# Designing a minibinder against a LysR family regulator

The target is a LysR family transcriptional regulator from Pseudomonadota.

Target sequence: MLEGVTLNQLRTSIAAVDEGSFSAAGRKLRRARSVVSQTLANLEAQLGVKLFDRSARYPRLTEEGRSLLADARAVADHIDGFKARARAMKEGLEPELAKVLRAKW

Starting binder sequence: MSEKAEIARKVLRKIEEEGKESRRWILRYLEKAAEAGNPATARILLAMYRELNEEMEEFAGELIEIIEKAEEEEED

All structures and interface effects described here are computational predictions, not measurements.

## 1. M48V and E55Q

Making M48V and E55Q in the binder's second helix leaves the prediction essentially unchanged. Neither the starting design nor this variant can be placed reliably on the target, so there are no contacts to interpret. The starting design stays.

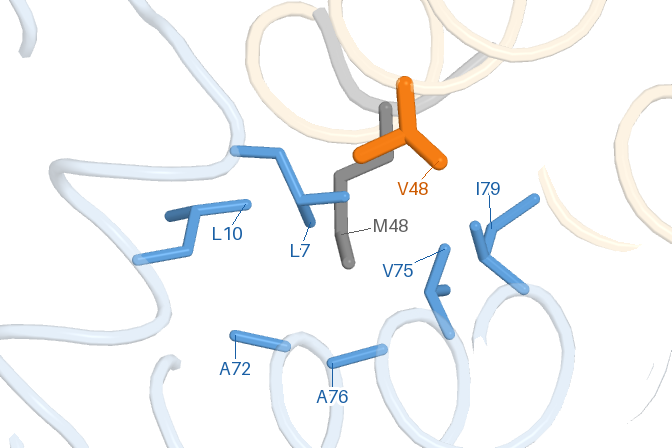
M48V near target L10, V75 and I79, with the old side chain gray, the new one orange and target residues blue. These views use one predicted model apiece and draw its polar contacts as dashes; the text counts only contacts that most of the models share.

## 2. E18M

E18M, in the binder's first helix, gives a predicted loss against the starting design. A charged side chain becomes hydrophobic, but with the binding mode still uncertain, contacts cannot explain the result. The mutation is dropped.

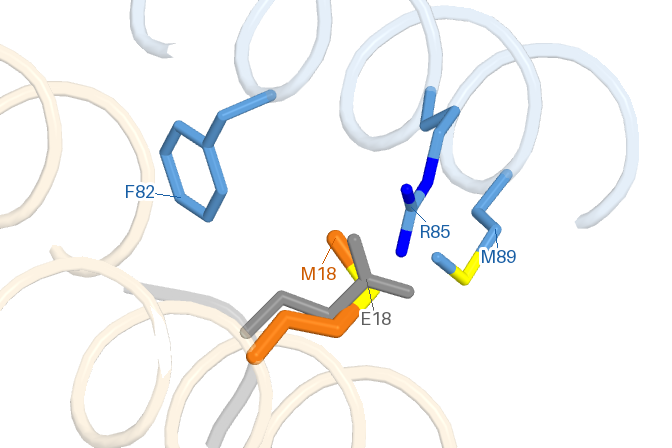
E18M with target F82, R85 and M89.

## 3. A47L

A47L brings a large predicted gain and becomes the best design so far. The binder now adopts a well-defined position, with the new leucine on its second helix resting against V5 in a target loop. The longer hydrophobic side chain plausibly supplies an anchor that alanine is too short to provide.

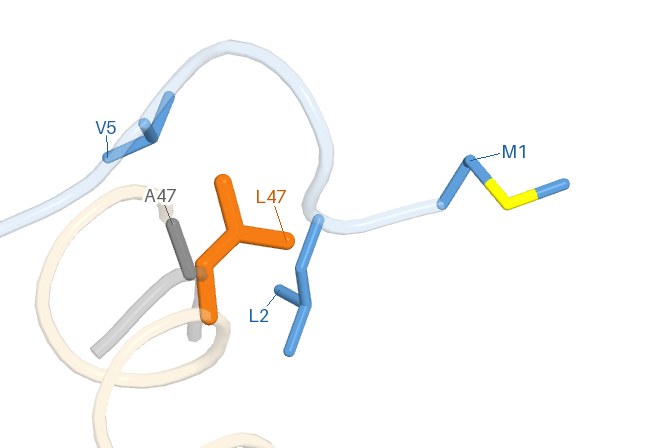
A47L with target M1, L2 and V5.

## 4. K4A, A70I and D76N

Adding K4A, A70I and D76N yields a predicted gain, and all three are carried forward. On the binder's second helix, I70 reaches target L97, where alanine made no lasting contact. On the first, K4 lay against L97, while A4 only grazes it and target V100. Binder loop residue 76 stays out of steady contact, and binder F59 picks up target R87. Isoleucine may suit the nonpolar L97 better than lysine does, but no mutation is tested alone.

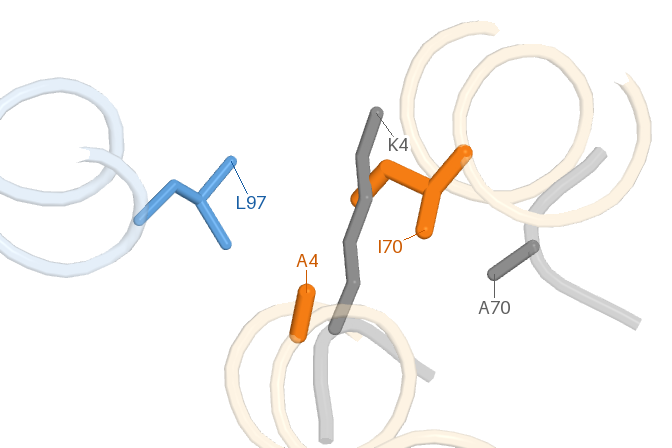
K4A and A70I with target L97.

## 5. K14M

A large predicted loss follows from K14M, which is discarded. Lysine and methionine at this first-helix position both lean on target M89, and the variant even adds contacts elsewhere, including a backbone hydrogen bond between binder E73 and target K104. The contacts do not account for the loss.

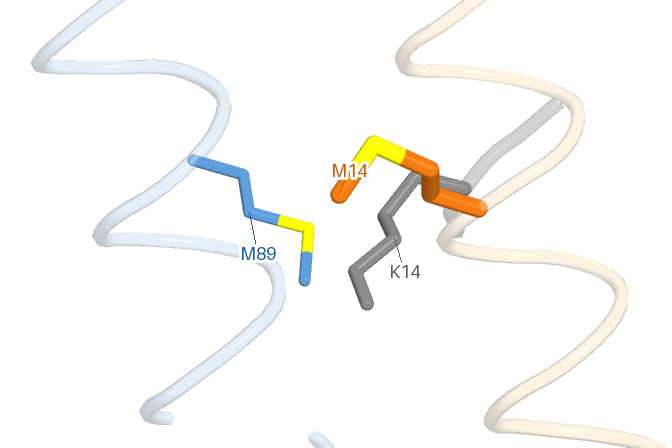
K14M with target M89.

## 6. E3F and Y29K

Together, E3F and Y29K in the first helix cause a large predicted loss, and neither is kept. Binder Y29 covers target D71, A74 and V75; lysine forms a salt bridge with D71 and retains V75 but gives up A74. Binder F3 only brushes target V100, which E3 sat against. Binder A40 gains target L47, while F59 leaves target R87. A salt bridge may be poor compensation for a broad aromatic surface, though E3F could also be responsible.

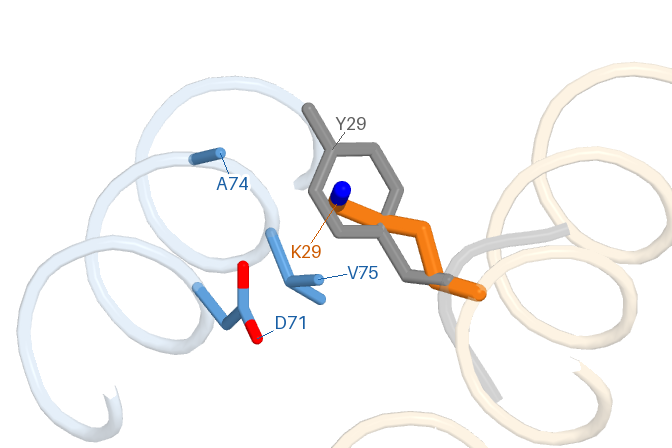
Y29K with target D71, A74 and V75.

## 7. W25Y

W25Y produces a predicted gain and joins the best design so far. Tryptophan on the binder's first helix spans target A74, V75 and H78, whereas tyrosine keeps V75 and H78. Meanwhile, binder A40 meets target L47 and binder T41 eases off target D71. The smaller ring may let the helices settle more comfortably while preserving aromatic packing.

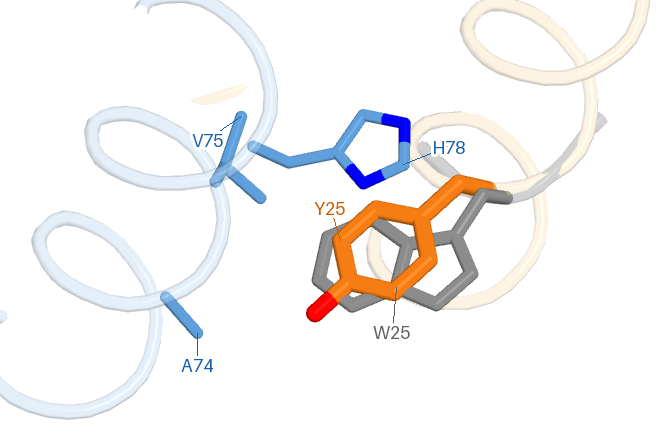
W25Y with target A74, V75 and H78.

## 8. L45F and I70M

Combining L45F and I70M in the second helix results in a predicted loss, so both are set aside. Binder L45 touches target V75, and phenylalanine extends to D71 and A72 as well. Methionine at binder position 70 keeps the contact with target L97. Among other shifts, binder R43 loses its hydrogen bond to the backbone of target Q46. This variant alone cannot separate the mutations' effects.

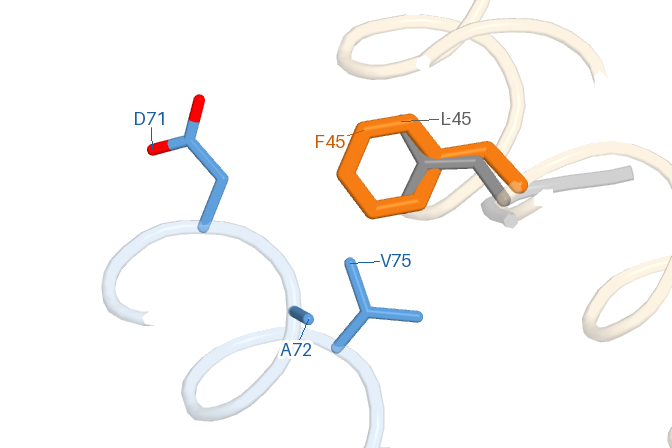
L45F with target D71, A72 and V75.

## 9. L45F

On its own, L45F also gives a predicted loss against the best design so far, and leucine stays. The ring again reaches target D71, A72 and V75, and the hydrogen bond from binder R43 again disappears. Binder A40 and L47 also lose target V49 and L7, respectively. The extra bulk seems to buy local contact at the expense of neighboring interactions.

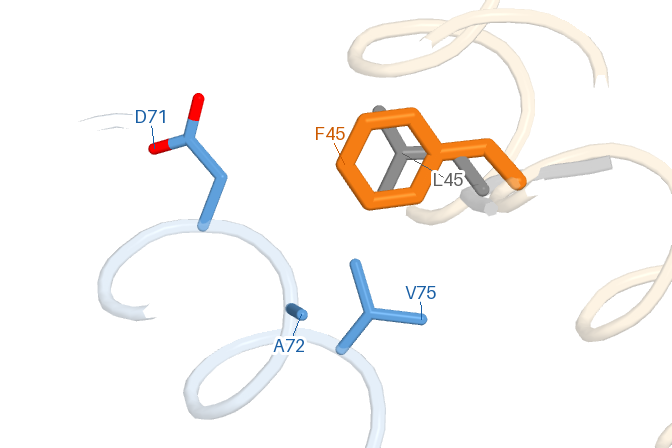
L45F beside target D71, A72 and V75.

## 10. A8L and E18R

The first-helix pair A8L and E18R registers a predicted loss and is not retained. Binder position 8 meets target L93 with either side chain. Binder R18 still lies on target F82, but the salt bridge from E18 to target R85 gives way to adjacent positive charges. The bridge between binder E55 and target K83 also goes. Repulsion is a likely contributor, although A8L may share the blame.

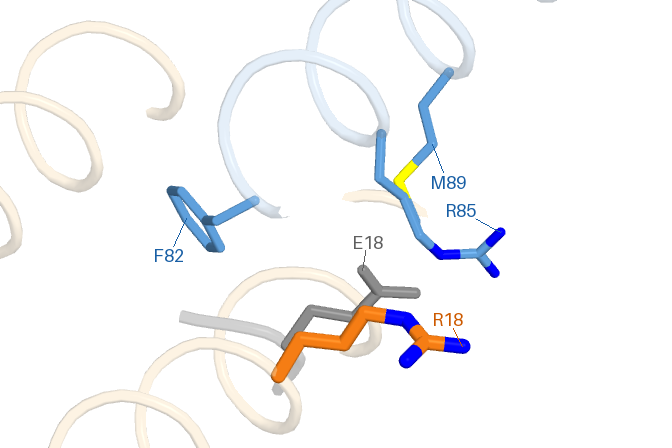
E18R with target F82, R85 and M89.

## 11. V11L and M48V

With V11L and M48V, the predicted loss is large, and both are rejected. Beforehand, binder V11 touches target M89, and binder M48 sits among target L10, A72, V75 and A76. Afterward, the binder has no reliable placement. Short, branched valine may underfill that hydrophobic pocket, or the larger residue at position 11 may crowd its site.

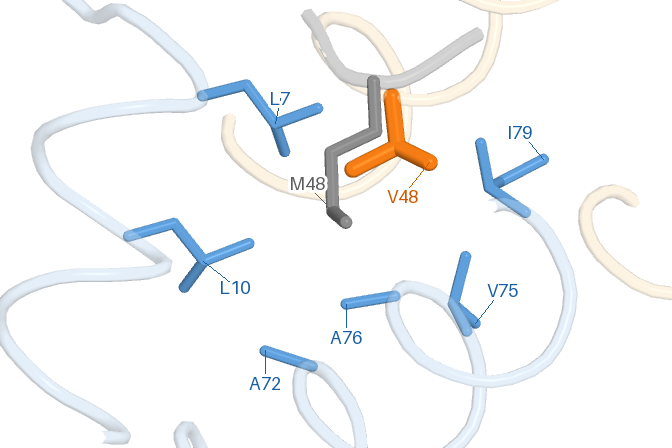
M48V with target L10, A72, V75 and A76.

## 12. I64E

I64E makes no appreciable predicted difference and is not adopted. Neither residue at this second-helix position engages the target consistently, which probably explains why a new charge is tolerated.

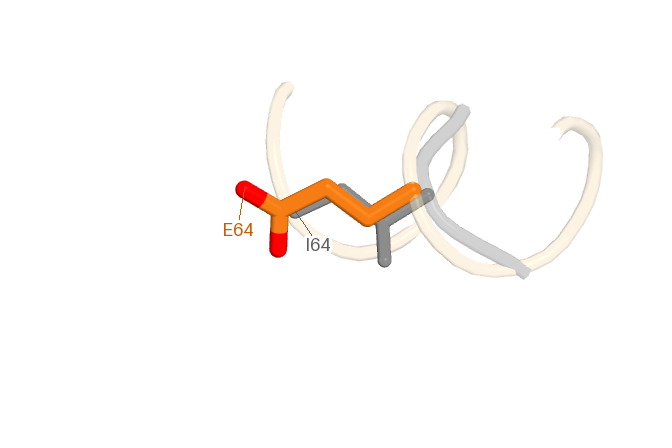
I64E, with no target residue near enough to be drawn.

## 13. G19V and R43W

G19V with R43W leads to a large predicted loss, leaving the best design so far unchanged. Binder R43 contacts target L2 and L47 and hydrogen-bonds to the Q46 backbone; tryptophan retains only L2. In the first helix, V19 presses on target F82, which glycine hardly reached, while binder I7 and E62 lose target L97 and K90. Either the missing arginine interactions or crowding by valine could matter.

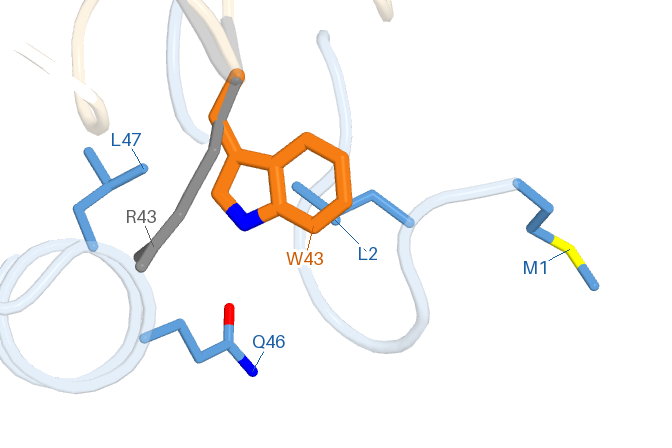
R43W with target M1, L2, Q46 and L47.

## 14. M56V

The prediction holds about level for M56V, and methionine remains. Both side chains reach target F82 from the second helix, although binder I15 loses its own contact with F82. A smaller hydrophobic residue appears adequate here.

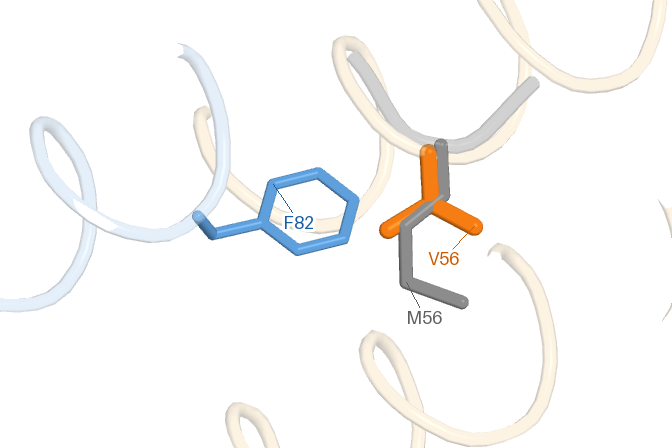
M56V with target F82.

## 15. T41A

T41A incurs a large predicted loss and is dropped. Binder T41, on the second helix, only skims target L68 and D71, yet without it the binder has no dependable placement. Such light contacts do not explain the result; threonine may instead support the binder's local structure.

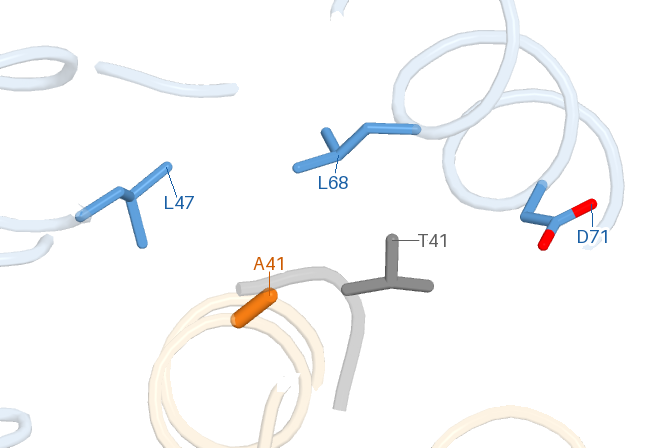
T41A, laid onto the earlier design's pose, with target L47, L68 and D71.

## 16. M48L and E55A

M48L and E55A deliver a predicted gain, and both are kept. Binder L48 preserves methionine's contacts with target L10, A72, V75 and A76 and adds I79. Binder A55 still touches target K83 but forfeits the salt bridge. Binder E51 gains target I79 while approaching the like-charged D80, and binder E3 and I7 lose target V100 and L97. Leucine may fill the pocket well enough to outweigh these costs, but its effect is not isolated.

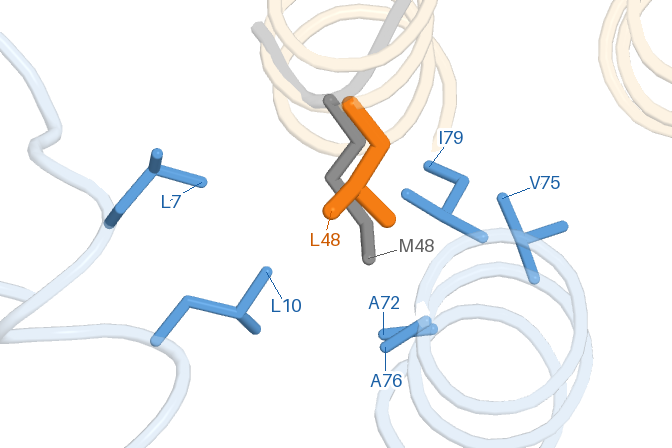
M48L with target L10, A72, V75, A76 and I79.

## The resulting design

The best design overall carries K4A, W25Y, A47L, M48L, E55A, A70I and D76N, for a large predicted gain over the start and a confidently modelled interface.

Final binder sequence: MSEAAEIARKVLRKIEEEGKESRRYILRYLEKAAEAGNPATARILLLLYRELNEAMEEFAGELIEIIEKIEEEEEN

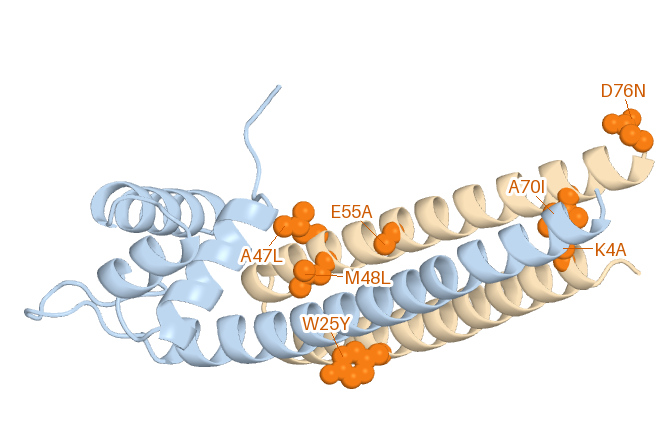
The final complex, with the target pale blue, the binder pale orange and side chains that differ from the start as orange spheres.

## What this target wants from a binder

The predictions favor fitted hydrophobic side chains along the binder's second helix: L47 against target V5, T6 and L7, L48 in the pocket around target V75 and I79, and L45 beside it. Binder I70 extends the interface to target L97. On the first helix, they favor tyrosines at 25 and 29, covering the target helix from D71 to H78.

Around this core, the favored design pairs binder E18 with target R85 and binder R43 with the target Q46 backbone. Binder K32, E51 and E74 add modelled salt bridges, though none is tested. Binder K14 and T41 are worth preserving despite their modest contacts, while positions 56 and 64 tolerate the mutations tried.

The predictions disfavor bulky phenylalanine at binder position 45 and prefer tyrosine to tryptophan at 25. With less certainty, because these mutations come in pairs, they also argue against positive charge at 18 or 29, tryptophan at 43 and valine at 48.